An arginine on a strand of the BON domain-containing protein from an Anaerolineales bacterium marked the site studied here, along with a nearby strand edge and a partly hydrophobic helix. The binder was a nanobody, numbered sequentially along its chain. All structures and binding outcomes were computed predictions, and none was measured.

Target: MTANDEVMTMEQVEILIRGHIDGHWSEWLGGLQITYVEQDKTRLTGAIADQAMLHGILTKLRDLDAKIISVNLQEGVNHE

Starting nanobody: QVQLVESGGGLVQPGRSLRLSCAASGYSLRGKAVAWYRQAPGKQRELVASIILSFFMDYADSVKGRFTISRDNGKNTVYLQMNSLKPEDTAVYYCNVREDDYWGQGTQVTVSS

Modelled complex:
């Protein structure tokens, strides 16, 4: 028996961070779009190929001392 | 009406284990960064462990290798497995949701011979 959540195709992520991250880091963070929200938060959004890519991005954010407050994944393969 | 309720604390001998639970109601923990803190009498509250998703965890050096944080989104609960407990682990343990800064009431852990 195979469940879809065991073979997960990740398409879109939203990472919320308390504080600001310089927009120059976008390419280093996998090309995620960096948007400032609520004056005290940064939102990173974009496509994630798999869990390993996401883990790498989270590790880089930790290296920048980013205070990650949430990570939301959407199964949103935008086909066609 | 958001509630975080810690449970699982108690009095145990050194070397024993406890598992703490932080159950949320009125608020989904899915996607949220959640942390355990502890505060011993007369000391400042300190971070013990944090978790992002089910696989991205950080631990204080004093607990690495002994404590494990985990989550079960289906039960809307975060856990702290505490093995090889030492008297220095005696504290009130609190869970915290980082985004909205929600805190539970705390659960007492006492490690004493």

In the starting model, binder G31 and A33 in CDR1 made backbone hydrogen bonds with target V71 and I69. In CDR2, I52 and L53 lay against target V71, while F55 and F56 covered the helix. Binder R98 and E99 in CDR3 reached target R18 and I69.

## Variant 1

G31N+D58P+R98N gave a large predicted loss, and no reliable complex could be modelled. Binder G31 had bonded to target V71, D58 had formed a salt bridge with target R62, and R98 had bonded to target R18 and I68. Proline cannot replace that salt bridge, although any of the swaps may have contributed. The start remained the working design.

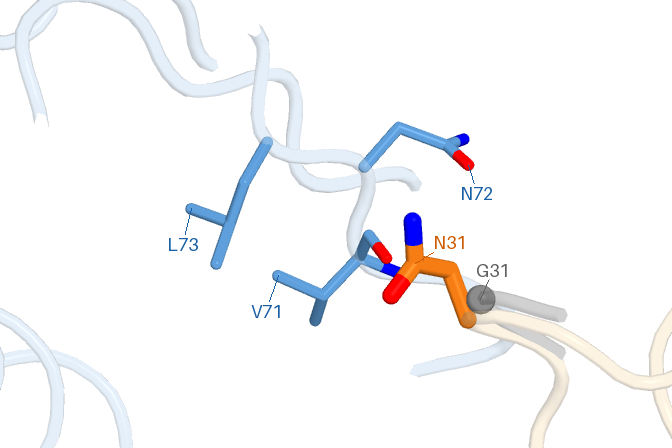
G31N near target V71, N72 and L73, overlaid on the earlier pose, with the old side chain gray, the new one orange and target residues blue. Each close-up shows one of several predicted models, with close polar atoms joined by dashes; the description keeps to bonds found in a majority of the models.

## Variant 2

K32H+F55W+R98D was predicted to bind much more tightly and became the working design. Binder H32 settled against target S70, which lysine had only grazed. The larger W55 kept target Q51, L54 and H55 and also reached L58. D98 gave up a hydrogen bond to target I68, but binder E99 now contacted target K67 and binder D101 formed a salt bridge with R18. Fuller helix coverage and less positive charge near R18 plausibly both helped.

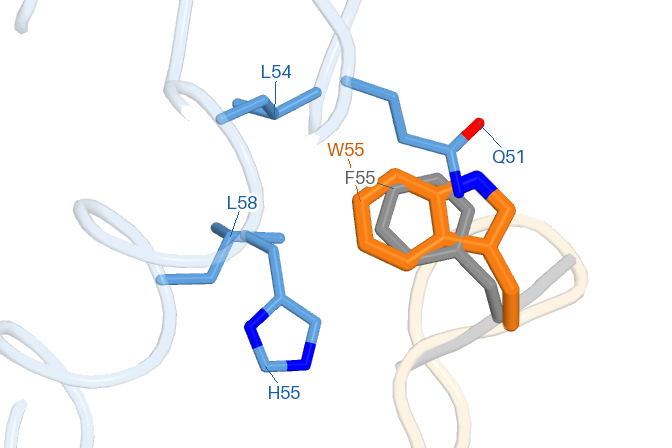
F55W beside target Q51, L54, H55 and L58.

## Variant 3

I52L+L53S+F56H+D98E produced a large predicted loss, with no dependable pose. Binder L53 had covered target V71, and F56 had spanned target H55, L58, T59 and R62. Their more polar replacements may have suited these greasy contacts poorly, though the conservative swaps at 52 and 98 could not be assessed separately.

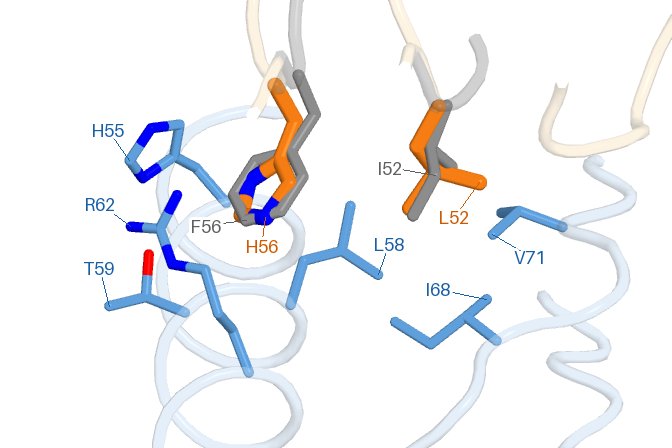
F56H and I52L on the earlier pose, with target H55, L58, T59, R62, I68 and V71.

## Variant 4

With I52W+F56Y+D101S, predicted binding fell sharply and the binder's placement became uncertain. Tryptophan may have been too bulky where binder I52 met target I68 and V71. Tyrosine added a hydroxyl to the ring facing the helix, and serine removed the charge that paired with target R18.

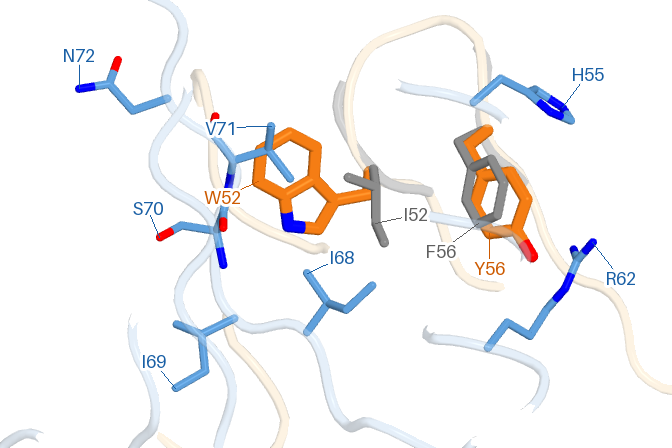
F56Y and I52W on the earlier pose, near target H55, R62 and I68 through N72.

## Variant 5

I52W+L53F+F56L was also predicted to bind far more weakly and yielded no trustworthy complex. All the new side chains were hydrophobic, but the swaps added bulk beside target V71 and removed a flat ring from the helix. This suggested that shape mattered as well as hydrophobicity.

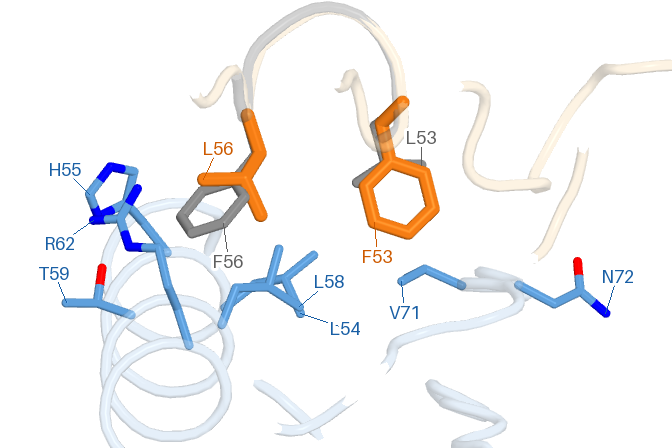
F56L and L53F on the earlier pose, with the target's L54–R62 helix segment, V71 and N72.

## Variant 6

A large predicted loss followed L53N+F56W+D58P, and the pose was unresolved. Binder D58 had by then only brushed target R62, so proline removed little direct contact but may have strained the backbone. Asparagine put a polar group beside target V71, and tryptophan may have overfilled the space F56 had occupied.

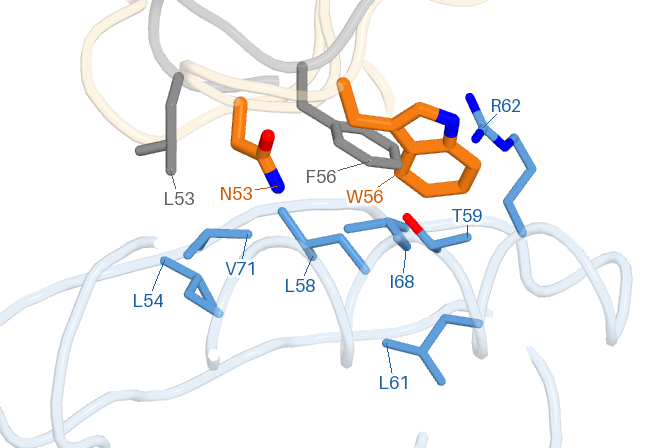
F56W and L53N on the earlier pose, near target L54, L58, T59, L61, R62, I68 and V71.

## Variant 7

G31F+A33V+W55H weakened predicted binding greatly, leaving no credible pose. Histidine is smaller and more polar than binder W55 and probably covered target L54 and L58 less well. The other swaps altered the residues bonded to the target's strand edge, although added bulk there was not shown to be the cause.

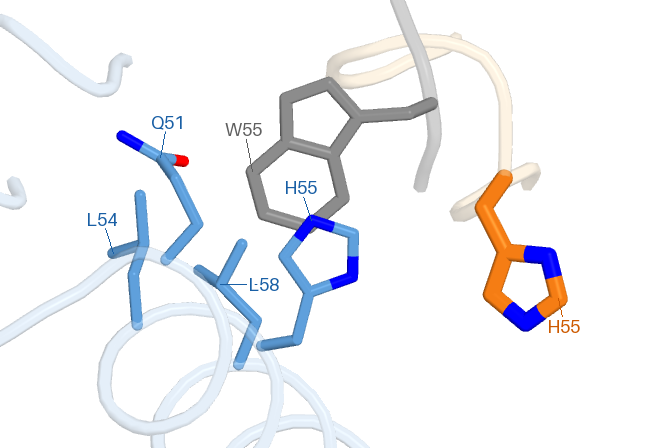
W55H with target Q51, L54, H55 and L58.

## Variant 8

I52L+D98L+E99G brought a large predicted loss. Binder L52 actually broadened its contacts, adding target L58 and S70 to I68 and V71. However, L98 lost the hydrogen bond to target R18 and the packing against I69, G99 no longer covered K67 or I69, and binder D101 lost its salt bridge. The damage therefore appeared to lie in CDR3.

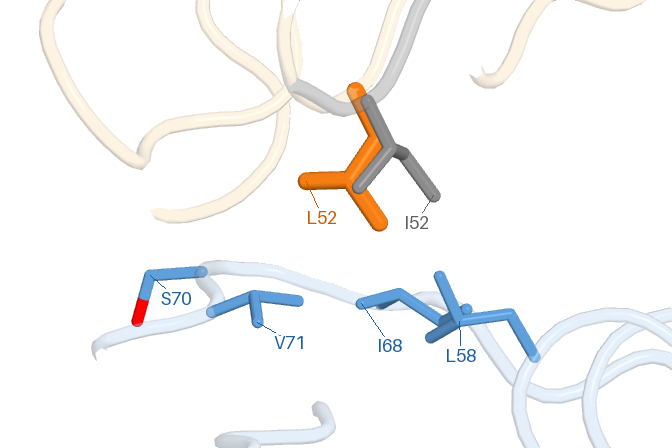
I52L among target L58, I68, S70 and V71.

## Variant 9

For I52T+F56P+M57V, the prediction was much weaker binding, without a well-defined complex. Threonine offered less hydrophobic surface to target I68 and V71, and proline removed the ring lying along the helix while restricting the loop. Binder M57 had made only marginal contact with target R62.

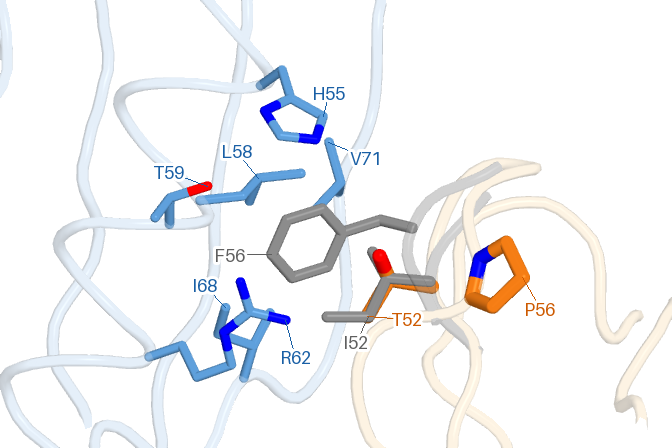
F56P and I52T on the earlier pose, with target H55, L58, T59, R62, I68 and V71.

## Variant 10

L53T+F56L+D58N led to a large predicted loss and could not be placed reliably. The swaps shrank the binder side chain beside target V71 and neutralized a charge near R62. F56L was shared with variant 5, which pointed toward the missing ring without isolating it.

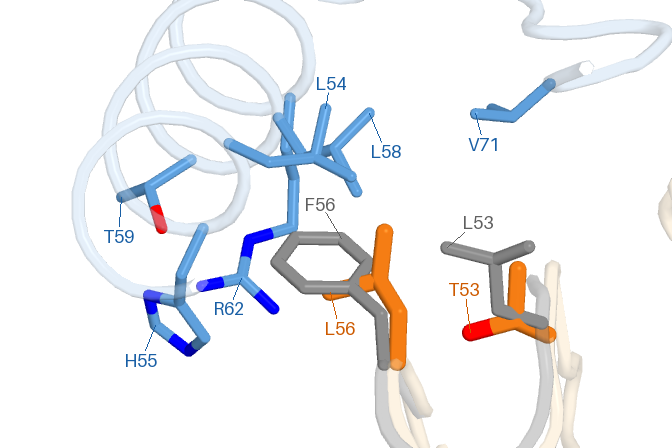
F56L and L53T on the earlier pose, near target L54, H55, L58, T59, R62 and V71.

## Variant 11

H32K+W55F+D98E was predicted to bind much more weakly. Binder K32 only skimmed target S70, and F55 lost target L54 and L58. The longer E98 formed salt bridges with target R18 and K67, but binder D101 lost R18 and E99 lost K67. The new ion pairs apparently did not make up for the lost contacts.

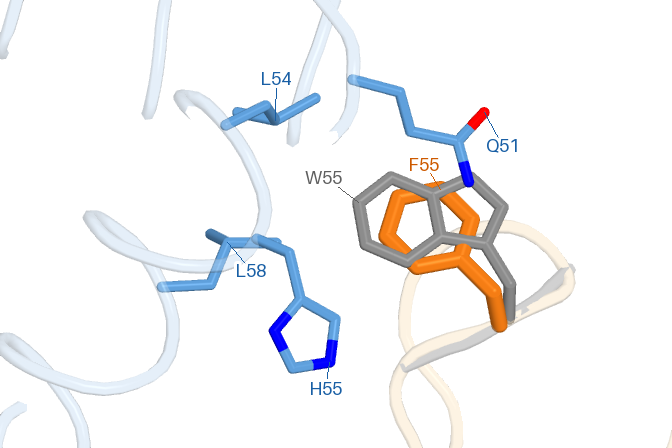
W55F beside target Q51, L54, H55 and L58.

## Variant 12

The outcome of A33P+L53I+D101N was a large predicted loss. Binder P33, which has no backbone NH, lost the hydrogen bond to target I69, and neutral N101 hardly reached R18. I53 gained target L58, but binder H32, I52 and W55 lost S70, I68 and L58, respectively. Disrupted strand pairing may have loosened the surrounding interface.

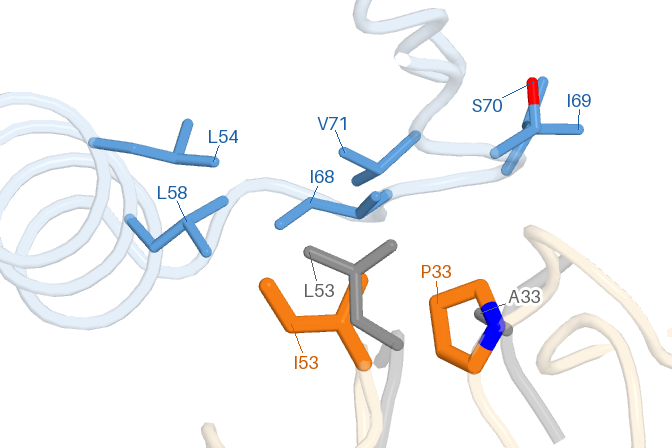
A33P and L53I near target L54, L58 and I68 through V71.

## Variant 13

G31S+H32W+F56E caused a steep predicted loss, with no convincing pose. Glutamate placed a charge where binder F56 had covered target L58, a likely penalty despite the nearby R62. Tryptophan may have crowded target S70, while serine altered the residue bonded to V71.

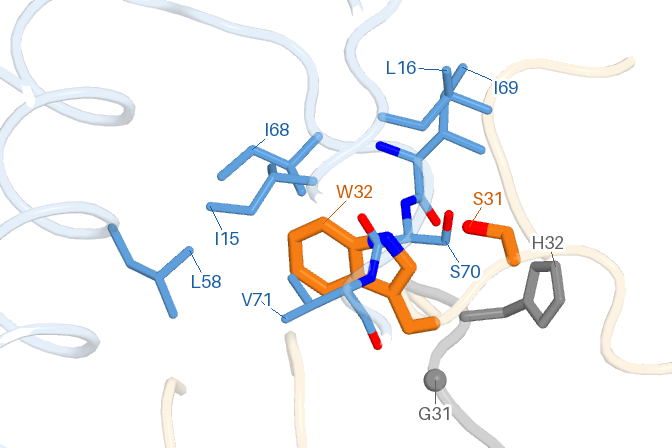
G31S and H32W on the earlier pose, with target I15, L16, L58 and I68 through V71.

## Variant 14

G31Y+E99D+D101E left predicted binding essentially unchanged and was not carried forward. Binder Y31 kept the backbone bond to target V71 and packed against V71 and N72, so glycine was not essential there. D99 traded contact with target I69 for a salt bridge with R18, and E101 preserved its own. Binder L53 also reached target L73, but the added contacts brought no net benefit.

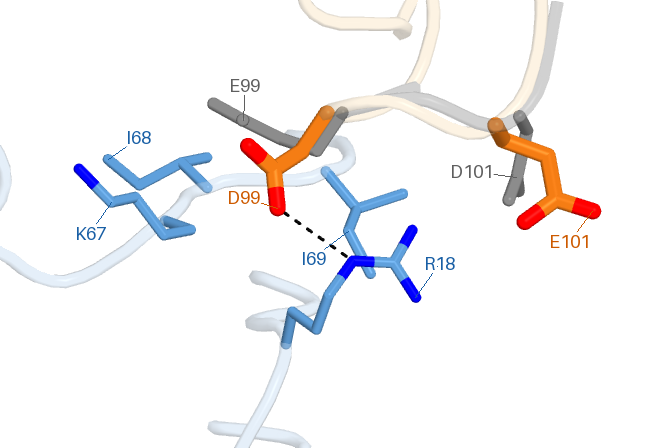
E99D and D101E near target R18, K67, I68 and I69.

## Variant 15

A33S+M57T+E99R was predicted to bind far more weakly, and its pose was indeterminate. Arginine put a positive charge where binder E99 had met target R18 and K67, making repulsion a plausible cause. Serine also made the contact with target I69 more polar, whereas M57 had little contact to lose.

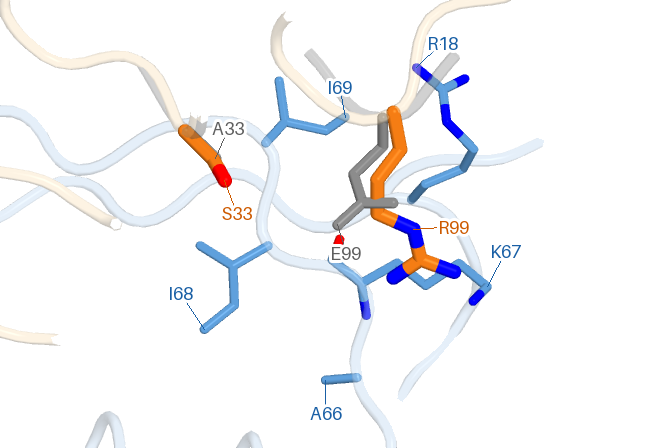
E99R and A33S on the earlier pose, with target R18 and A66 through I69.

## Variant 16

L53P+D98E+E99Q resulted in a large predicted loss and no reliable model of the complex. Proline may have distorted CDR2 where binder L53 had met target V71. The CDR3 swaps lengthened one side chain and neutralized another near target R18 and I69, with effects that could not be separated.

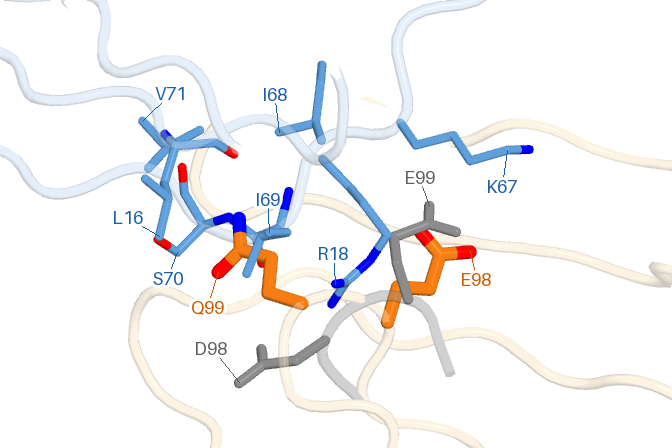
E99Q and D98E on the earlier pose, near target L16, R18 and K67 through V71.

## Variant 17

A33M+I52L+E99Q+D101E gave a predicted gain and became the working design. Binder M33 kept the backbone bond to target I69 and extended to I68. L52 again bridged helix and strand, adding target L58 and S70. Q99 gained packing against target I68 and a hydrogen bond to its backbone, which an amide can donate and a carboxylate cannot. E101 retained the R18 salt bridge. No single swap could be credited, but I52L and E99Q were evidently tolerated, so their earlier losses probably involved the accompanying swaps.

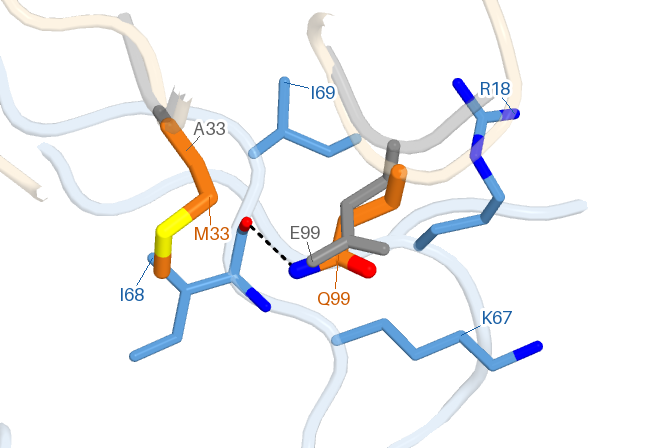
E99Q and A33M with target R18, K67, I68 and I69.

## Variant 18

S28T+M57S+D100G was predicted to bind more tightly and was carried forward. Binder positions 28 and 100 had no persistent target contact before or after. S57 lost a backbone hydrogen bond that M57 had made to target R62 in the working design, and binder F56 lost target H55. The contacts did not explain the gain.

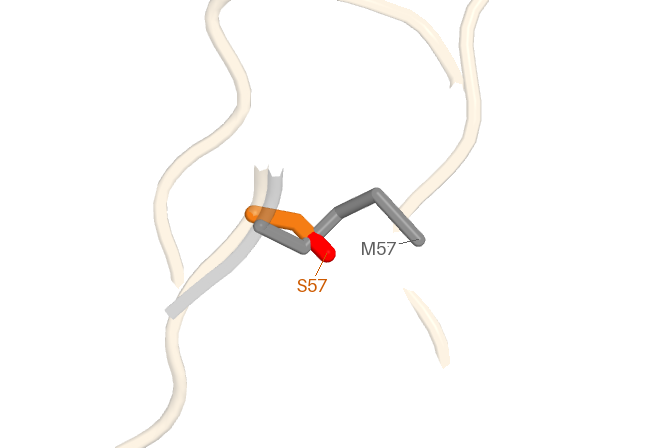
M57S, with no target residue close enough to be drawn.

## What the target favored

Variant 18 was the best design overall, with a confidently modelled interface and a large predicted gain over the start. It carried K32H+F55W+R98D, A33M+I52L+E99Q+D101E and S28T+M57S+D100G.

Final nanobody: QVQLVESGGGLVQPGRSLRLSCAASGYTLRGHMVAWYRQAPGKQRELVASILLSWFSDYADSVKGRFTISRDNGKNTVYLQMNSLKPEDTAVYYCNVDQGEYWGQGTQVTVSS

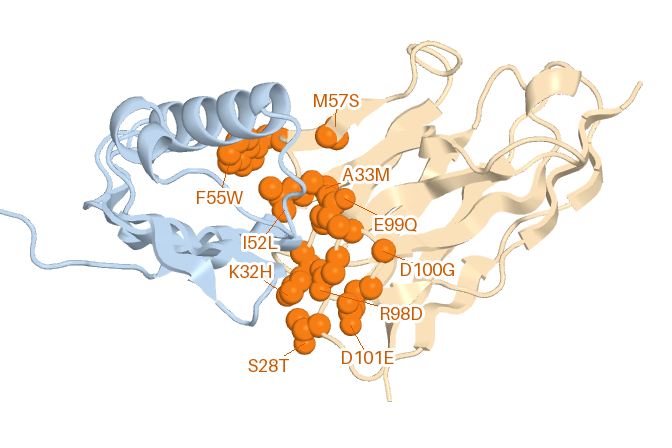
The final complex, with the target pale blue, the binder pale orange and side chains that differ from the start as orange spheres.

Because swaps always came in groups, the preferences at individual positions remained inferences. Along the target's strand edge, the predictions favored backbone pairing from binder positions 31 and 33, with histidine at 32 against target S70 and methionine at 33 against I68. Across the helix, they favored tryptophan at binder 55 and phenylalanine at 56, with leucine at 52 filling the space between target L58, I68 and V71. Around target R18, K67 and I69, they favored aspartate at binder 98, glutamine at 99 and an acidic side chain at 101.

The predictions argued against replacing binder F56 or shrinking W55, placing tryptophan at 52 or polar residues at 52 and 53, and introducing proline into CDR2 or at 33. They also disfavored positive charge at binder 98 or 99 and losing the salt bridge between binder 101 and target R18.